Interviewer: The target is a YbaB/EbfC DNA-binding family protein from Rhodococcus: MDTAETTITTATARNRSGTVSVRTTEQGLPVDLHIDQSELRYGAAQLAEQIVSLCRRATLEAAALHREELAGRGMPEGLLNRLGLPTHDDVQRARRDDARTAGSPSATGW

The starting design is a 65-residue minibinder: QKFSKKELEEVAKIVIKKYEKEIIEAFIPEGEEEEEEEEEMMEAMARIMRENSKAWTKLFKKLLQ

How does it sit?

Designer: All structures and outcomes here are computed predictions, not measurements. The binder's first helix runs along a target helix, laying Val11, Ile14, Val15 and Tyr19 against the stretch from target Ala44 to Cys55. Its second helix brings Trp56, Leu59, Phe60 and Leu63 over the target's loop and strand from Pro30 to Ile35. At the ends of the first helix, binder Phe3 reaches target Leu40 and its neighbours, and binder Glu22 forms a salt bridge with target Arg56.

Interviewer: Taking each variant against its parent, the best design so far, which way does affinity move with the binder edits Val15Phe+Phe60Ile?

Designer: Sharply downward, in the prediction. The parent's Val15 and Phe60 both touch target Ile51, while the variant has no dependable placement. Enlarging one and shrinking the other may spoil their shared fit.

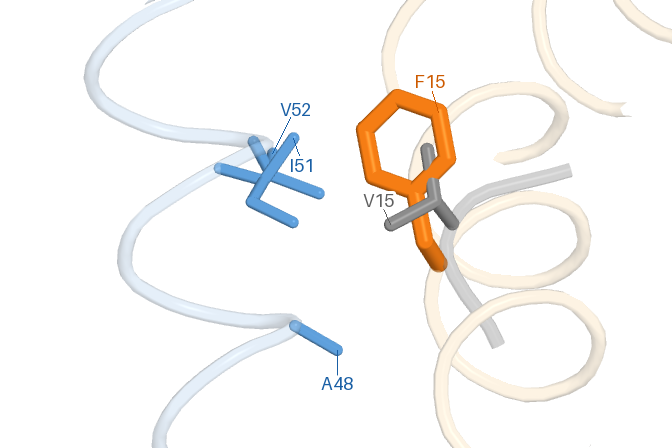
Val15Phe beside target Ala48, Ile51 and Val52, with the old side chain gray, the new one orange and target residues blue. These views use one predicted model apiece and draw its polar contacts as dashes; a bond that most other predictions lack is treated as absent in the text.

Interviewer: True or false: Ile14Tyr+Leu59Asn would outperform the parent.

Designer: False; it is predicted to underperform badly. Binder Ile14 covers target Ala44, Ala45 and Ala48, and Leu59 lies along target Pro30 to Leu33. Both replacements bring polar groups to greasy contacts, a plausible cost, though the new arrangement is too uncertain to read.

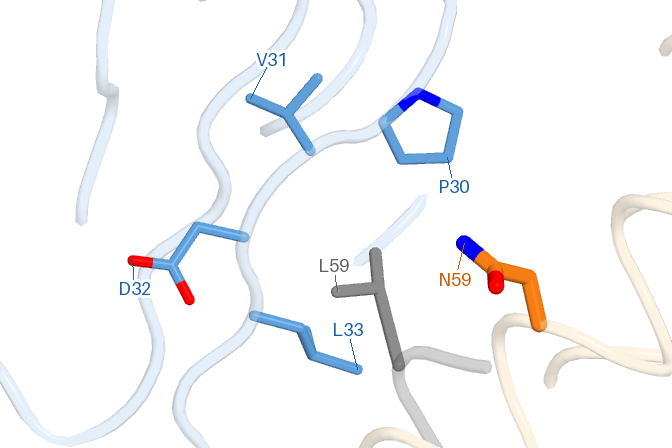
Leu59Asn near target Pro30, Val31, Asp32 and Leu33, with the variant laid onto the parent's pose.

Interviewer: True or false: relative to the parent, Val11Trp+Trp56Met would favor binding.

Designer: False; it is expected to disfavor binding, and its position on the target is unresolved. Tryptophan may be too large for binder Val11's place against target Ala44, Leu47 and Ala48. Methionine also lacks the broad ring with which binder Trp56 spans target Pro30, Leu33, Ile51 and Cys55.

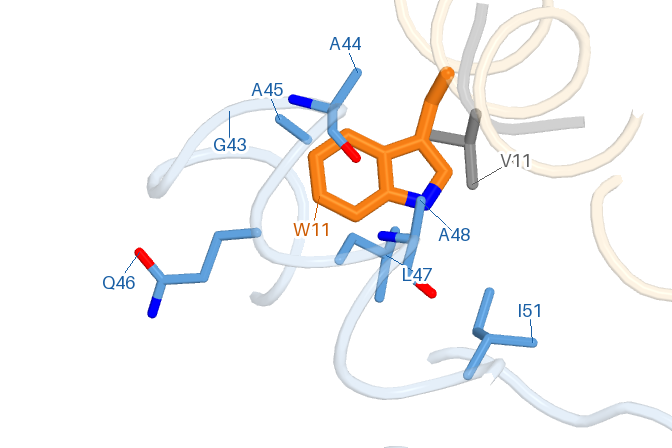
Val11Trp near target Ala44, Leu47 and Ala48, with the variant laid onto the parent's pose.

Interviewer: What's the binding verdict on Phe3Arg+Glu10Gln?

Designer: Indifferent, with no real predicted change. Arg3 gives up the phenyl ring's contacts with target Ile35, Asp36, Gln37 and Leu40, and binder Lys2 loses its backbone hydrogen bond to Gln37. Gln10 still touches target Ala44, whose backbone gains a hydrogen bond from binder Glu7. Either that compensates, or the opening loop contributes little.

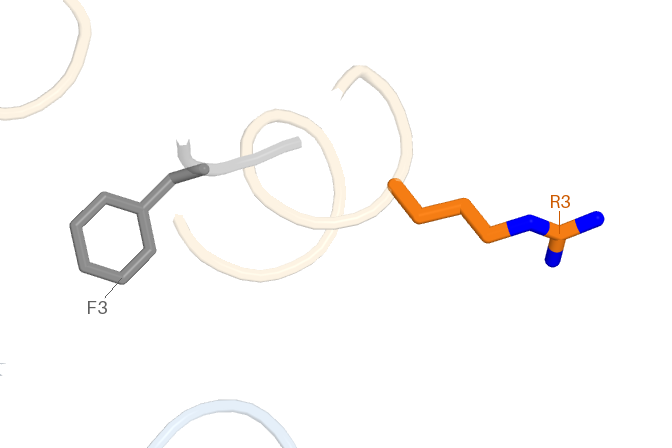
Phe3Arg, with the old binder laid onto the new pose and no target residue near enough to draw.

Interviewer: Does Ile14Phe+Phe60Trp undermine what the parent does well?

Designer: Yes, modelled binding weakens. Phe14 keeps the same target alanines, but Trp60 loses target Ile51, and binder Trp56 loses target Leu33. The bigger rings may disturb the nonpolar fit by more than a new salt bridge, from binder Lys62 to target Asp32, can repay.

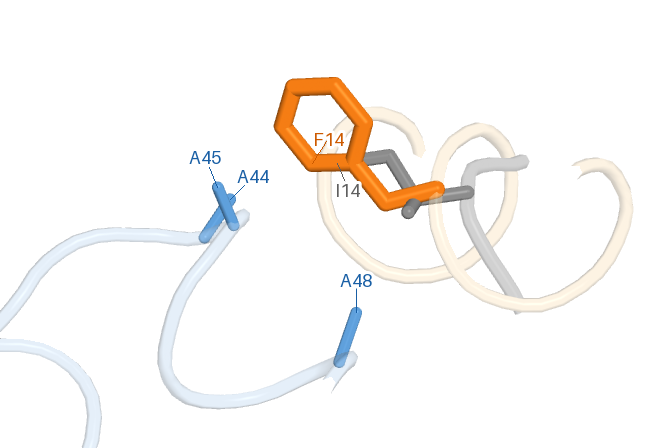
Ile14Phe against target Ala44, Ala45 and Ala48.

Interviewer: Categorise Leu59Arg+Leu63Gly: affinity-enhancing, affinity-reducing or affinity-neutral.

Designer: Strongly affinity-reducing, as computed, with no reliable bound arrangement. Both binder leucines normally cover target Leu33, and Leu63 also reaches Ile35. Arginine puts a charge on that greasy patch, while glycine removes a side chain and tends to loosen helices. Either could be responsible.

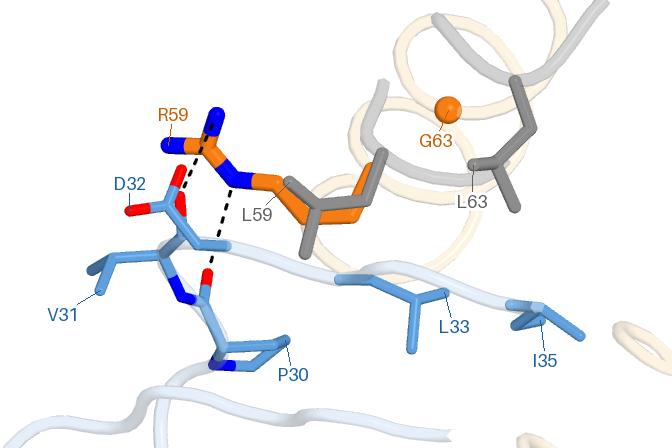
Leu59Arg+Leu63Gly beside the target stretch from Pro30 to Leu33, and Ile35.

Interviewer: Where does affinity go with Phe3Met+Glu10Leu+Trp56Tyr+Leu63Phe?

Designer: Far downward, by prediction, and the binder's placement becomes unclear. Changing Trp56 and Leu63 reshapes the surface that meets target Leu33, so hydrophobic character alone may not suffice. With simultaneous changes facing target Leu40 and Ala44, no single edit can be blamed.

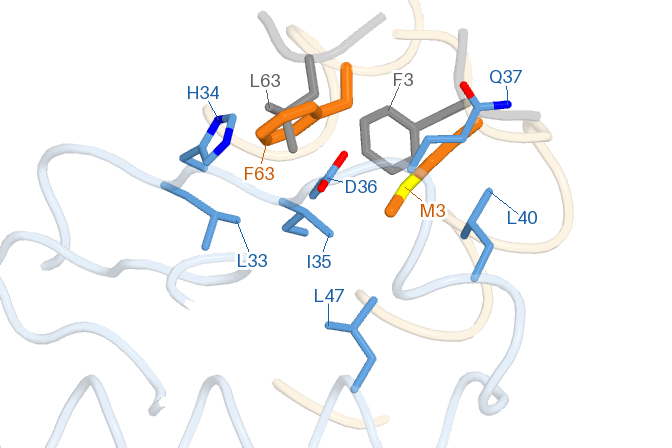
Phe3Met and Leu63Phe near target Leu33, Ile35, Gln37 and Leu40.

Interviewer: True or false: Phe3Tyr+Glu43Arg would beat the parent.

Designer: False; the two are predicted to tie. Tyr3 retains most of phenylalanine's contacts and adds a hydrogen bond to the backbone of target Ile35, without evident benefit. Binder position 43 makes no lasting target contact with either charge.

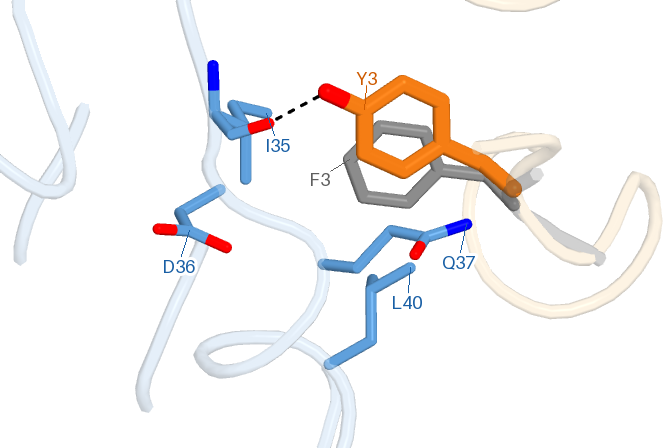
Phe3Tyr beside target Ile35, Asp36, Gln37 and Leu40.

Interviewer: True or false: Val11Tyr+Ala55Thr would favor binding.

Designer: False; predicted binding falls steeply, leaving no trustworthy pose. Another large ring replaces binder Val11 against the target helix, again suggesting limited room. But threonine's branched side chain could also crowd binder Ala55's contact with target Leu29 and Pro30.

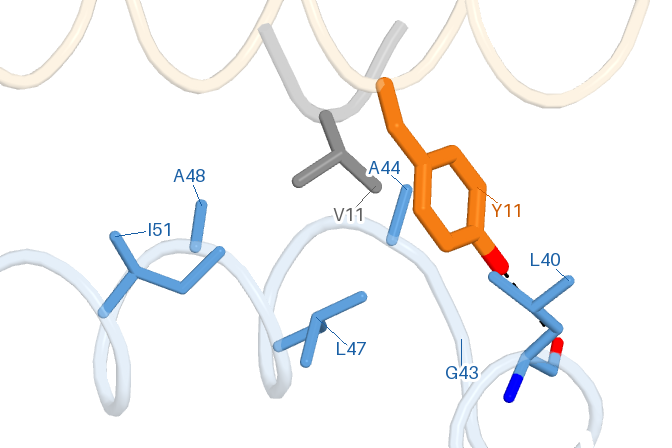
Val11Tyr near target Ala44, Leu47, Ala48 and Ile51.

Interviewer: What's the verdict on Tyr19Ile+Glu22Asp?

Designer: Favorable, with much stronger predicted binding, so this becomes the parent. Ile19 touches target Val52 and Cys55 just as tyrosine does, and Asp22 keeps the salt bridge to target Arg56. The unchanged partners don't explain the gain. Shorter side chains might seat the helix more comfortably, but neither edit is tested alone.

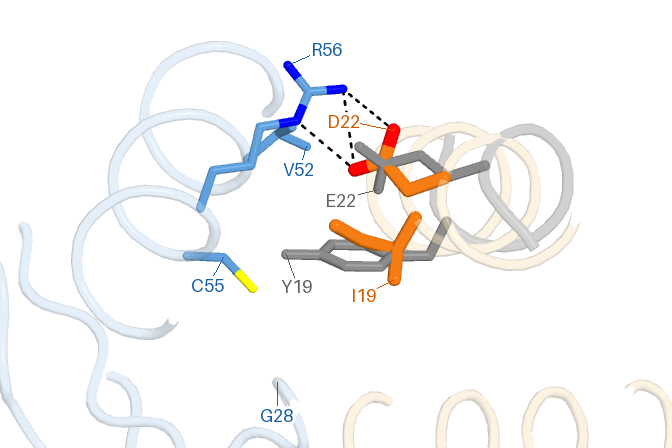
Tyr19Ile+Glu22Asp beside target Val52, Cys55 and Arg56.

Interviewer: Does Val11Met+Ile14Ala+Lys18Ile+Asp22Trp undermine the new parent?

Designer: Yes, severely, in the prediction. Met11 loses target Ala48, and Ala14 only grazes it, leaving the target's alanine patch poorly covered. Ile18 and Trp22 both touch target Val52 but give up salt bridges to target Glu49 and Arg56, respectively. Binder Leu63 also slips off target Leu33, suggesting that the disturbance spreads to the second helix.

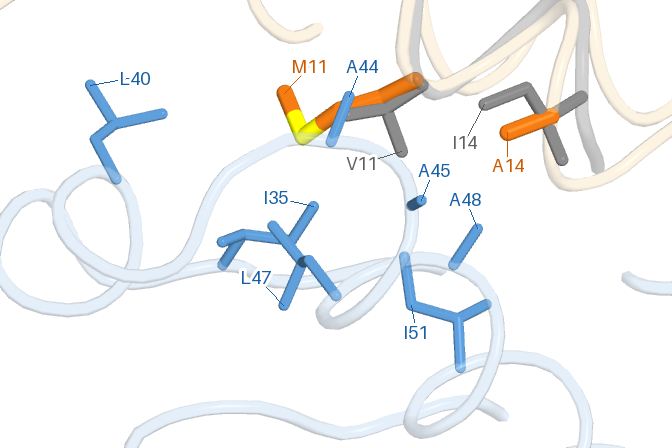
Val11Met and Ile14Ala near target Ala44, Ala45, Leu47 and Ala48.

Interviewer: How would you categorise Phe3Leu+Ser4Leu+Glu10Ile+Val15Gly?

Designer: Heavily affinity-reducing, as modelled. Leu3 loses its hold on the target, while Leu4 and Ile10 add no new partners. Gly15 loses target Ile51 and only brushes Ala48 and Val52. Since an earlier variant tolerates losing the contacts at position 3, I suspect the gap left by Val15.

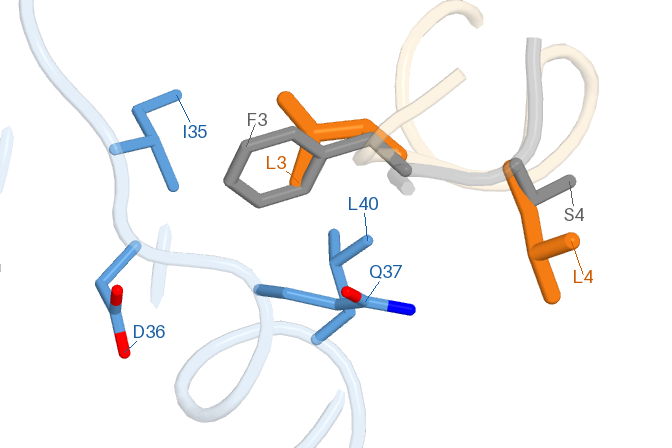
Phe3Leu and Ser4Leu near target Ile35, Asp36, Gln37 and Leu40.

Interviewer: Which direction does affinity take with Asp22Gly+Asn52Phe?

Designer: Predicted affinity stays about level. The salt bridge to target Arg56 disappears, and binder Trp56 loses target Leu33. Meanwhile Phe52 rests against target Gly28 and Leu29, which asparagine only skims. The bridge may be dispensable, or the new ring may offset the losses.

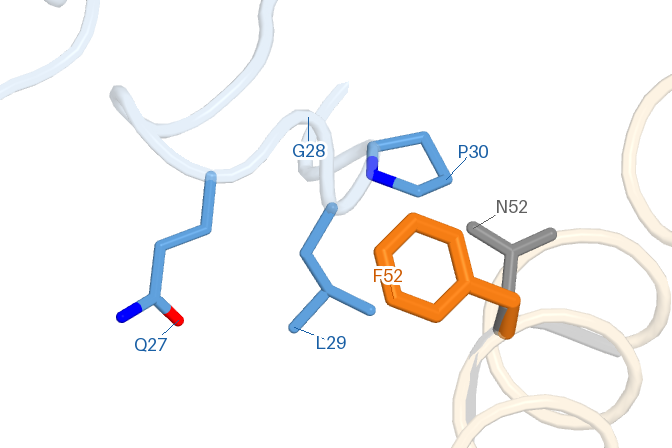
Asn52Phe beside target Gly28, Leu29 and Pro30.

Interviewer: True or false: Glu7Met+Glu51Leu would outdo the parent.

Designer: False; the prediction is a draw. Met7 extends its reach from target Leu40 to Gly43 and Ala44, while Leu51 makes less contact with target Leu29 than glutamate does. These changes at the rim may cancel, or both may matter little.

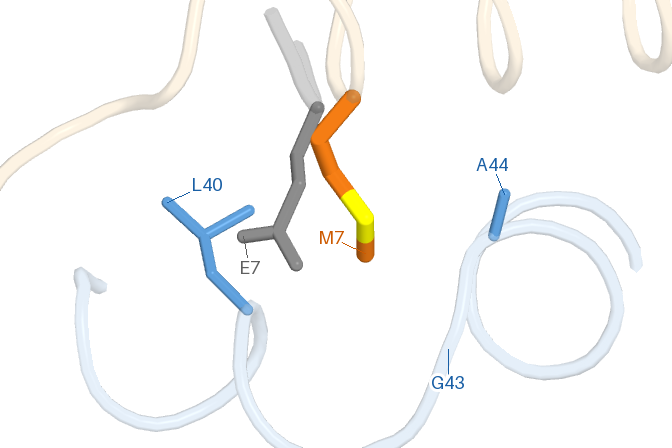
Glu7Met against target Leu40, Gly43 and Ala44.

Interviewer: True or false: Ser4Pro+Lys18Leu+Glu30Ile+Glu51Leu would favor binding.

Designer: True, predicted binding improves, and this becomes the parent. Pro4 sits more fully against target Leu40 than serine does. Leu18 drops the salt bridge to target Glu49 but keeps Val52, a natural partner for a nonpolar side chain. Ile30 has no stable target contact, and Leu51 only grazes target Leu29. That points toward Pro4 or Leu18, though neither is isolated.

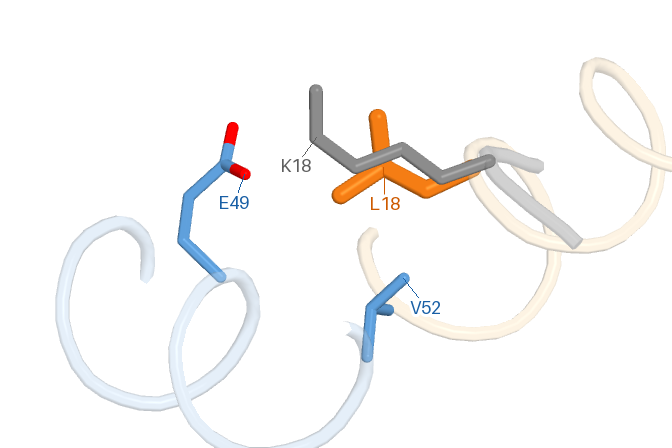
Lys18Leu beside target Glu49 and Val52.

Interviewer: And the binding verdict on Gln1Ser+Phe3Tyr+Glu35Lys+Ser53Thr?

Designer: Indifferent; computed binding is about the same, so the parent stays. Tyr3 again hydrogen-bonds to the backbone of target Ile35, while Ser1, Lys35 and Thr53 make no lasting target contacts. Binder Trp56 loses target Leu33 and Phe60 loses target Ile51, yet with no evident net cost.

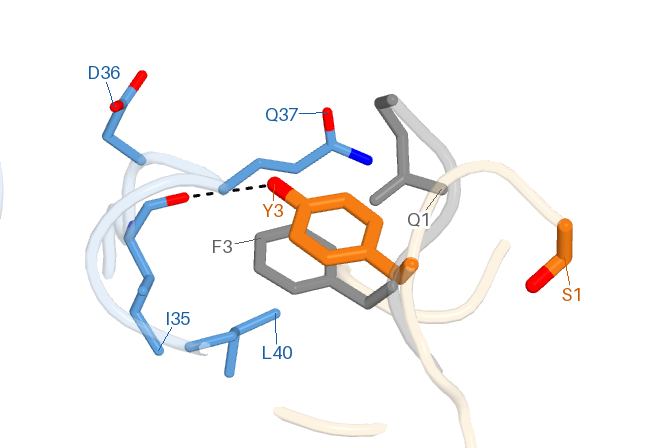
Phe3Tyr and Gln1Ser near target Ile35, Asp36, Gln37 and Leu40.

Interviewer: Which design comes out best overall?

Designer: The one carrying Tyr19Ile+Glu22Asp and Ser4Pro+Lys18Leu+Glu30Ile+Glu51Leu. It has a confidently modelled interface and is predicted to bind far better than the start.

Its sequence is: QKFPKKELEEVAKIVIKLIEKDIIEAFIPIGEEEEEEEEEMMEAMARIMRLNSKAWTKLFKKLLQ

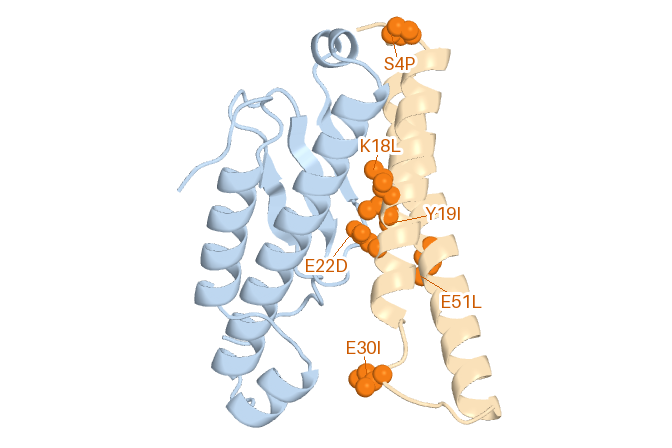
The whole final complex, with the target pale blue, the binder pale orange and the side chains that differ from the start as orange spheres.

Interviewer: So what does this target want from a binder?

Designer: The predictions favor a closely fitted nonpolar face. Against the target helix from Ala44 to Val52, that means binder Val11, Ile14 and Val15, followed by aliphatic Leu18 and Ile19. Across target Leu29 to Ile35 and over to Ile51, it means a small Ala55, aromatic Trp56 and Phe60, and leucines at 59 and 63.

The edges look more forgiving. The best design has Pro4 against target Leu40 and Asp22 paired with target Arg56, but variants that change binder position 3 or drop that salt bridge can hold level, and added polar bonds bring no clear gain.

Because the edits come in groups, these preferences are inferences. Still, the predictions argue against bigger rings at binder positions 11, 14, 15 and 60, against trimming 14, 15 or 63 to alanine or glycine, against replacing Trp56, and against polar or charged side chains at 59.